Residue swaps at the interface between an antibody Fv and a YruB-family glutaredoxin-like protein

The target, a YruB-family glutaredoxin-like protein from Bacillota: MENITVYTSTSCHYCHLLKDYLKEKNVAFDERNIDTDSDARAFLIKNRIMGVPAMYVGEQQIVGFDKEKIDEVLGL
The starting binder, an antibody Fv with heavy chain (H:) and light chain (L:): VH: EVQLQQSGAELVKPGASVKISCKASGYTSKITSINWVKQSRGKSLEWIGYISDYDGYTNYNQRFKGKATLTVDKSSSTAYIQLNSLTSEDSAVYYCARDYGSSSTSLAYWGQGTSVTVSS VL: DIVMTQTTSSLSASLGDRVTISCRASQDILFSLNWYQQKPDGTVKLLLYYAKISLSGVPSRFSGSGSGTDYSLTISNLEPEDIATYYCQQSYGDPITFGGGTKLEIK

Residues are numbered sequentially along each chain as shown, so antibody numbers may differ from standard schemes. Every structure and every effect on binding described here was computed, not measured.

In the starting model, the heavy chain covers one side of the site. Its first loop lies along target residues Val63 to Glu68 and reaches Tyr14, its second loop meets His13 and Leu17, and its third loop sits over Cys12 and the stretch from Met50 to Val52. The light chain covers the other side, where Arg41, Ile45 and Arg48 present a mixture of greasy and positively charged surface. Each candidate below is compared with the parent, meaning the best design so far.

The first candidate pairs L:phenylalanine 31 to leucine with L:serine 32 to arginine, both in the first light-chain loop. On the target: probable improvement, and a large one. In the parent, L:Phe31 packs against target Ile45, while L:Ser32 has no steady partner. L:Leu31 keeps only a light touch on Ile45, but L:Arg32 packs on target Ile34 and forms a salt bridge with target Asp35. The new pairing of opposite charges probably helps, though the two swaps were not separated. Both carry forward.

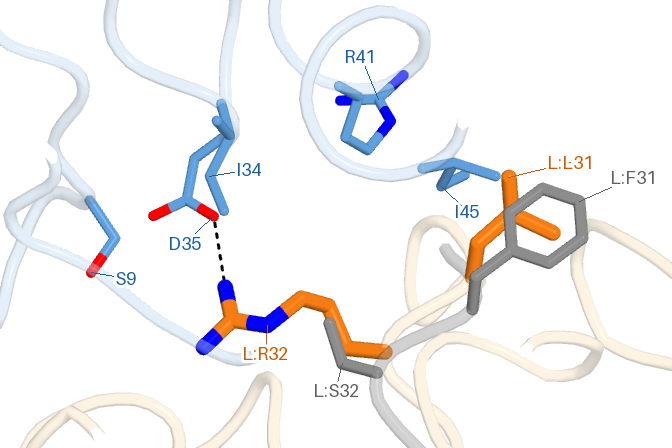
L:Phe31 to leucine and L:Ser32 to arginine, with the old side chains gray, the new ones orange, and target residues including Ile34, Asp35 and Ile45 blue. The close-ups each come from a single predicted structure, whose polar contacts are dashed; the text follows the consensus of the predictions, so the two can differ.

Variant H:tyrosine 100 to glutamine with L:leucine 30 to asparagine on the binder; affinity is predicted to be much decreased relative to the parent. H:Gln100, in the third heavy loop, still packs on target Met50, but without an aromatic ring. L:Asn30 makes only slight contact with target Arg41, where leucine packed firmly. Hydrogen bonds from H:Tyr27 and H:Ser29 to target Glu68 and Asp66 appear, yet do not rescue the candidate. Both swaps trade greasy surface for polar groups, a likely cost. The parent stays.

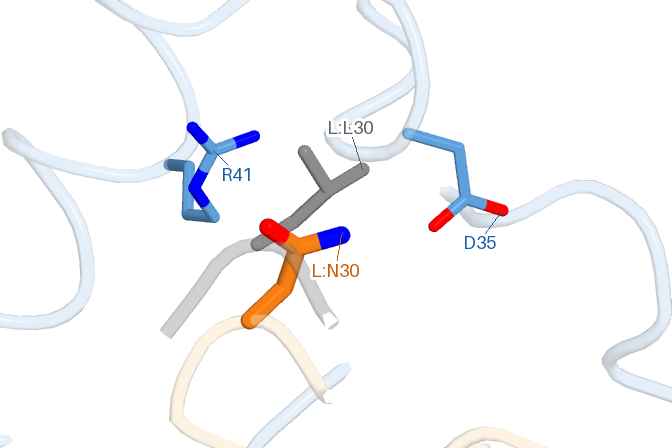
L:Leu30 to asparagine, beside target Asp35 and Arg41.

Per the model, H:tyrosine 57 to arginine together with H:glycine 101 to tyrosine probably impairs recognition of the target. H:Arg57, in the second heavy loop, still packs on target His13, as tyrosine did. H:Tyr101, in the third, gains packing on target Val63, where glycine only brushed Val52 and Pro53. The side chain of H:Ser103 loses its hydrogen bond to the backbone of His13. These contacts do not clearly account for the drop. Neither swap is kept.

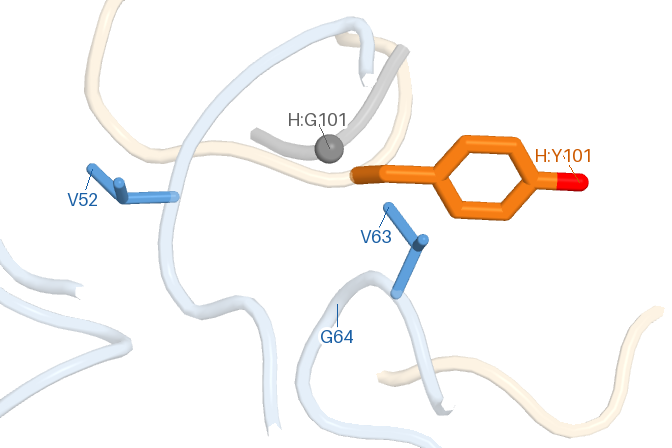
H:Gly101 to tyrosine, near target Val52, Val63 and Gly64.

For binding to the target, H:serine 102 to glycine is predicted to be neutral. In this parent model, H:Ser102 makes only slight contact with target Tyr14 and Val52, and H:Gly102 does the same. Removing so small a side chain probably sacrifices little. The H:Ser103 bond to the backbone of His13 is again absent, here without a predicted penalty. The parent keeps its serine.

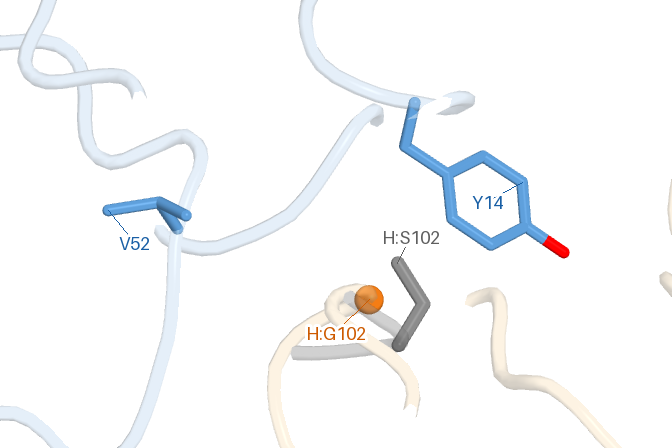
H:Ser102 to glycine, near target Tyr14 and Val52.

It is the H:isoleucine 31 to tyrosine variant whose binding to the target is assessed here, and that binding is predicted to be stronger than that of the parent. This residue sits in the first heavy loop, where isoleucine already packs on target Tyr14 and Phe65. Tyrosine keeps both and adds target Lys67, probably because its larger aromatic side chain covers more surface. Nearby, H:Tyr27 and H:Ser29 bond to Glu68 and Asp66. As the only swap, it earns the credit, and it joins the parent.

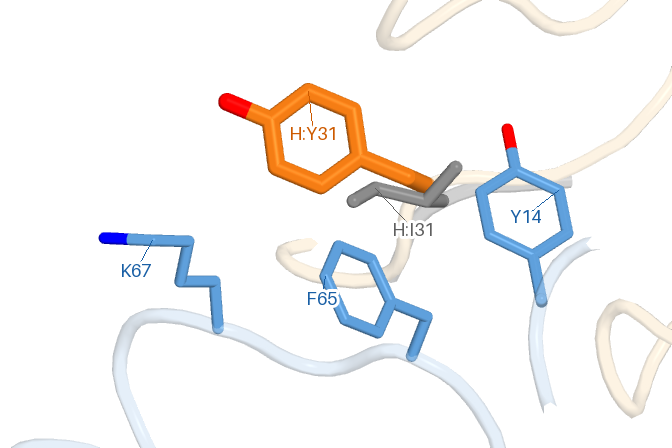
H:Ile31 to tyrosine, against target Tyr14, Phe65 and Lys67.

H:glycine 101 to glutamine with L:tyrosine 49 to arginine, on the target: probable impairment, and a large one. H:Gln101 gains a side-chain hydrogen bond to the backbone of target Gly51 and packs on Gly51 and Val63. L:Tyr49, a framework residue, had bonded to the backbone of target Arg48 and packed on Arg48 and Met50; L:Arg49 keeps only Met50. Placing a positive charge near Arg48 is a plausible cause, though the swaps came together. The parent is unchanged.

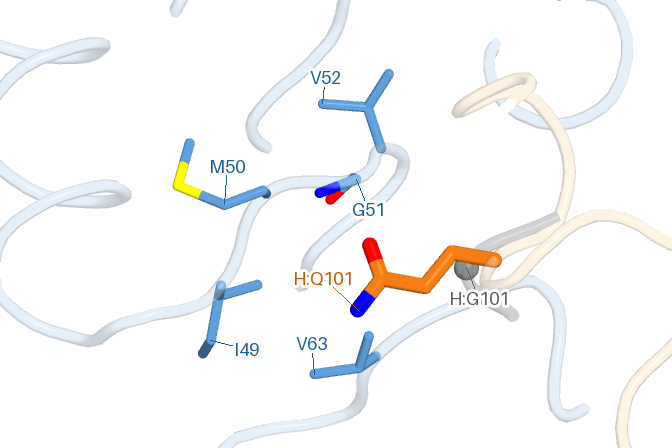
H:Gly101 to glutamine, among target Met50, Gly51, Val52 and Val63.

Variant H:tyrosine 27 to phenylalanine, H:tyrosine 50 to leucine and H:serine 103 to lysine on the binder; affinity is predicted to be decreased relative to the parent. H:Phe27 lacks the hydroxyl that tyrosine used to bond target Glu68. H:Leu50 gives up a slight contact with target His13. H:Lys103 loses its backbone pairing and packing with target Val52, leaving faint contact with Cys12 and His13. The lost bonds probably matter, but which swap costs most is unknown. None is carried forward.

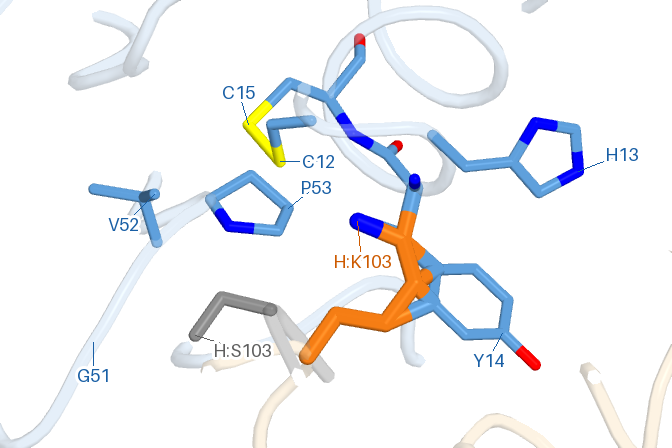
H:Ser103 to lysine, near target Cys12, His13, Gly51 and Val52.

Per the model, H:serine 33 to phenylalanine with H:serine 102 to isoleucine probably impairs recognition of the target severely. H:Phe33 packs on target His13 and Tyr14, which serine only grazed. H:Ser102, in this parent, packs on Tyr14 and Gly64 and bonds through its side chain to the backbone of Phe65; H:Ile102 packs on Met50 and Gly51 instead. Isoleucine cannot make that side-chain hydrogen bond, a likely part of the loss. More packing is evidently no guarantee of a better prediction. The parent stands.

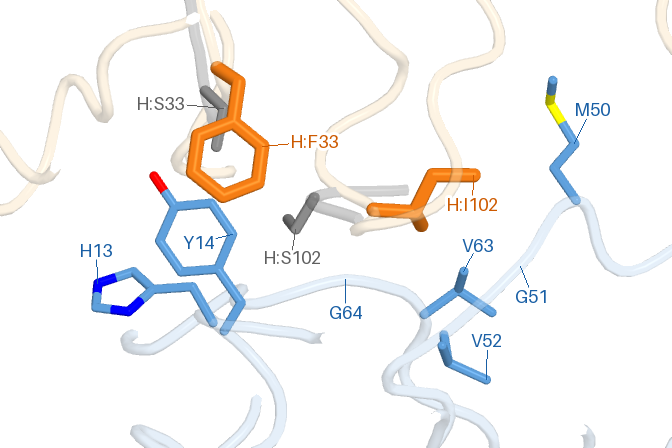
H:Ser33 to phenylalanine and H:Ser102 to isoleucine, among target His13, Tyr14, Met50 and Gly51.

For binding to the target, H:glycine 101 to leucine with H:serine 102 to arginine is predicted to be detrimental. H:Leu101 packs on target Val63, and H:Arg102 still packs on Tyr14 and bonds to the backbone of Phe65. Elsewhere, H:Tyr27, H:Ser29 and H:Lys30 lose hydrogen bonds to Glu68, Asp66 and the backbone of Val63. The bulkier side chains may disturb the neighboring first loop. Both swaps are dropped.

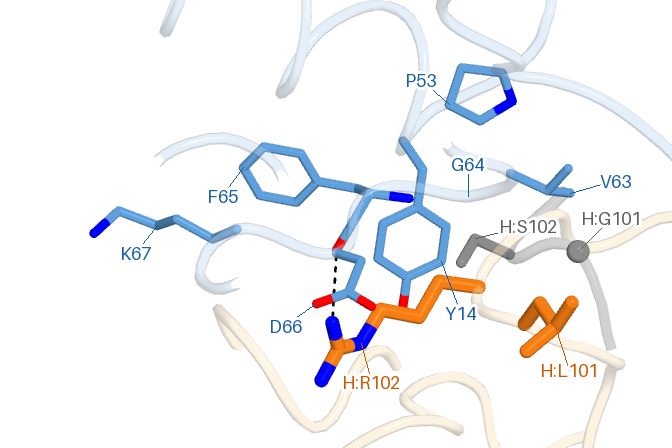
H:Gly101 to leucine and H:Ser102 to arginine, near target Tyr14, Val63, Gly64 and Phe65.

It is the variant with H:threonine 32 to serine, L:tyrosine 50 to phenylalanine and L:isoleucine 53 to valine whose binding to the target is assessed here, and that binding is predicted to be stronger than that of the parent. H:Ser32 keeps the backbone hydrogen bond to target Tyr14. L:Val53 keeps packing on Ile45 and Arg48. L:Phe50 extends its packing from Ile45 to Ile34 and Leu44, a greasy patch that suits a ring without a hydroxyl. That is the clearest change in contacts, but the gain belongs to the trio. All three carry forward.

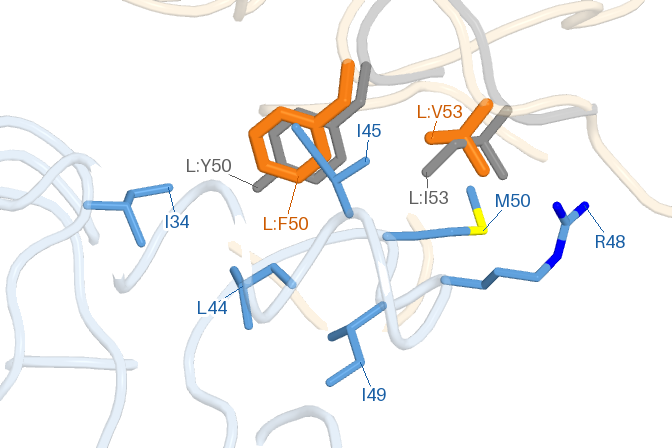
L:Tyr50 to phenylalanine and L:Ile53 to valine, over target Ile34, Leu44, Ile45 and Arg48.

L:leucine 31 to tyrosine, on the target: probable wash. Leucine, acquired earlier, only brushes target Ile45; tyrosine packs on it more fully. The added contact brings no predicted benefit, and the contacts do not say why. The parent keeps leucine.

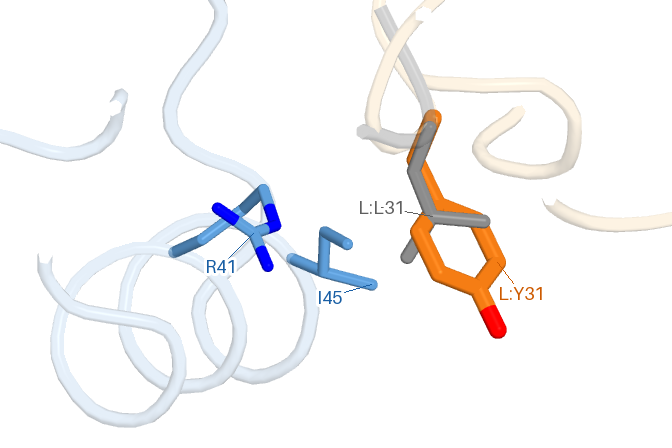
L:Leu31 to tyrosine, near target Arg41 and Ile45.

Variant H:serine 32 to aspartate on the binder; affinity is predicted to be matched to that of the parent. Both residues bond to target Tyr14 through their own backbone, so the side chain probably has little say here. Serine remains in the parent.

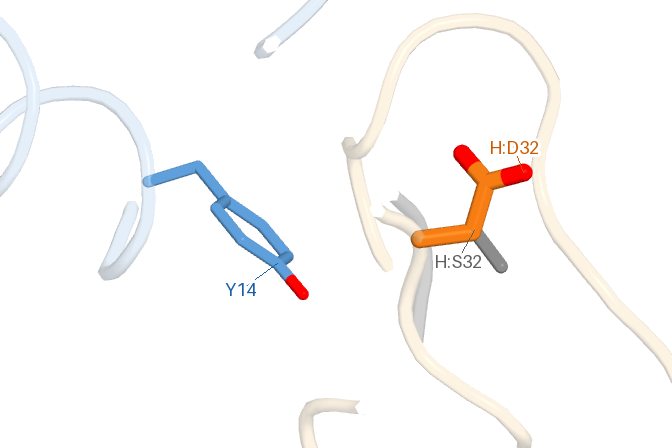
H:Ser32 to aspartate, beside target Tyr14.

Per the model, L:valine 53 to isoleucine probably leaves recognition of the target intact. This restores the starting residue, and both side chains pack on target Ile45 and Arg48. They are similarly greasy and differ little in size, which fits the result. It also suggests that valine contributed little by itself to the earlier trio. The parent keeps valine.

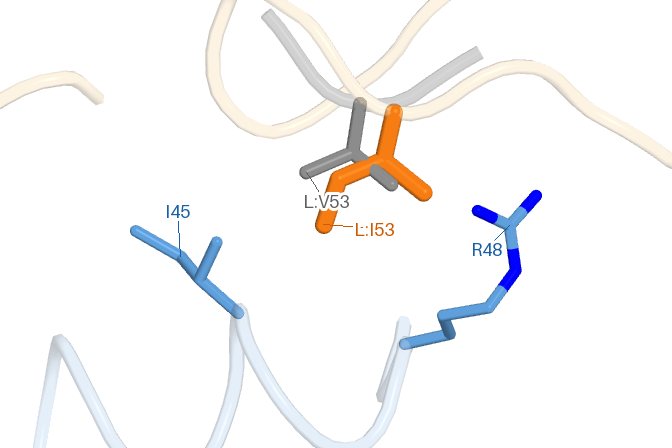
L:Val53 to isoleucine, against target Ile45 and Arg48.

For binding to the target, L:leucine 30 to arginine with L:lysine 52 to aspartate is predicted to be detrimental. L:Leu30 packs on target Asp35 and Arg41; L:Arg30 keeps Arg41, adds a backbone hydrogen bond to it, and loses Asp35. L:Asp52 touches Ile45 as lightly as lysine did, while L:Phe50 loses its packing on Leu44. Setting arginine against Arg41 brings like charges together, a possible cause. Neither swap is adopted.

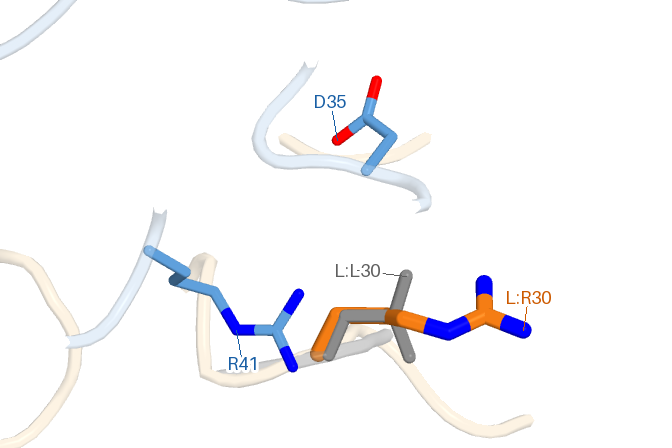
L:Leu30 to arginine, beside target Asp35 and Arg41.

It is the H:aspartate 55 to leucine with L:arginine 32 to isoleucine variant whose binding to the target is assessed here, and that binding is predicted to be far weaker than that of the parent. H:Asp55 bonds to and packs on target His13; H:Leu55 packs on Phe65 instead. L:Ile32 loses the salt bridge to Asp35 and only skims it and Ile34. Both swaps remove a charged side chain from a polar partner, the likely reason, though their shares are unknown. The parent stays.

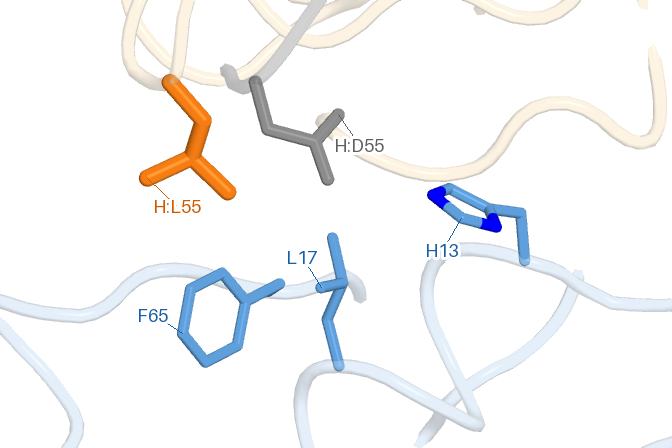
H:Asp55 to leucine, near target His13, Leu17 and Phe65.

H:serine 52 to arginine, on the target: probable impairment. Serine bonds to target Tyr14 from the second heavy loop. Arginine instead bonds to the backbone of His13 and packs on both His13 and Tyr14, but H:Asp55 loses its hydrogen bond to His13. The long, charged side chain probably disturbs an arrangement that a small one allows. Serine stays.

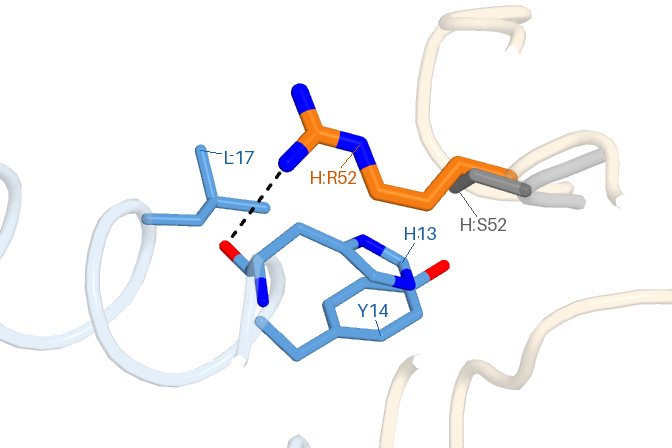
H:Ser52 to arginine, near target His13, Tyr14 and Leu17.

The best design overall is therefore the parent that took in H:Ser32, L:Phe50 and L:Val53, alongside the earlier H:Tyr31, L:Leu31 and L:Arg32. It is predicted to bind far better than the starting Fv: VH: EVQLQQSGAELVKPGASVKISCKASGYTSKYSSINWVKQSRGKSLEWIGYISDYDGYTNYNQRFKGKATLTVDKSSSTAYIQLNSLTSEDSAVYYCARDYGSSSTSLAYWGQGTSVTVSS VL: DIVMTQTTSSLSASLGDRVTISCRASQDILLRLNWYQQKPDGTVKLLLYFAKVSLSGVPSRFSGSGSGTDYSLTISNLEPEDIATYYCQQSYGDPITFGGGTKLEIK

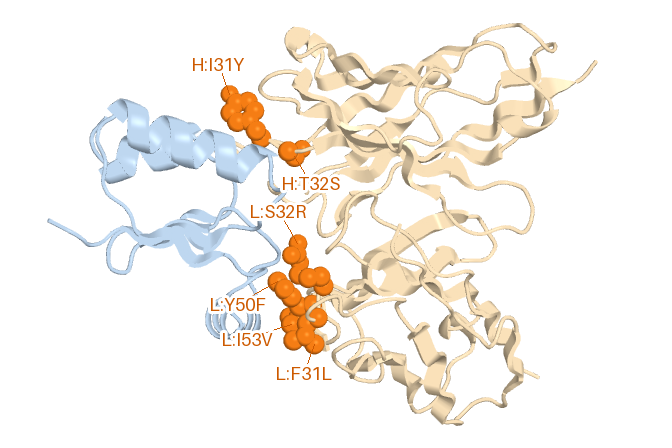
The whole final complex, with the target pale blue, the binder pale orange, and the side chains that differ from the start shown as orange spheres.

What this target wants, as far as the predictions go, is a binder that matches each patch in kind. At H:31, they favor a tyrosine against Tyr14 and Phe65, the best-isolated gain. At L:32, they favor arginine facing Asp35, although it was never tested alone. At L:50, phenylalanine suits the greasy patch of Ile34, Leu44 and Ile45, with the same caution; at L:53, valine and isoleucine serve equally.

Near His13 and Tyr14, the predictions favor a small serine at H:52 and, less certainly, aspartate at H:55. They also favor keeping H:Tyr100 over Met50, L:Tyr49 by Arg48 and L:Leu30 by Arg41, though their replacements were tested only in company. H:32 tolerates serine or aspartate, and L:31 leucine or tyrosine.

The main things to avoid are added positive charge beside Arg41 or Arg48 and bulk in the third heavy loop: every larger residue at H:101 or H:102 came in a losing pair, while glycine at H:102 was neutral. New contacts alone are a poor guide, since several losing candidates gained them.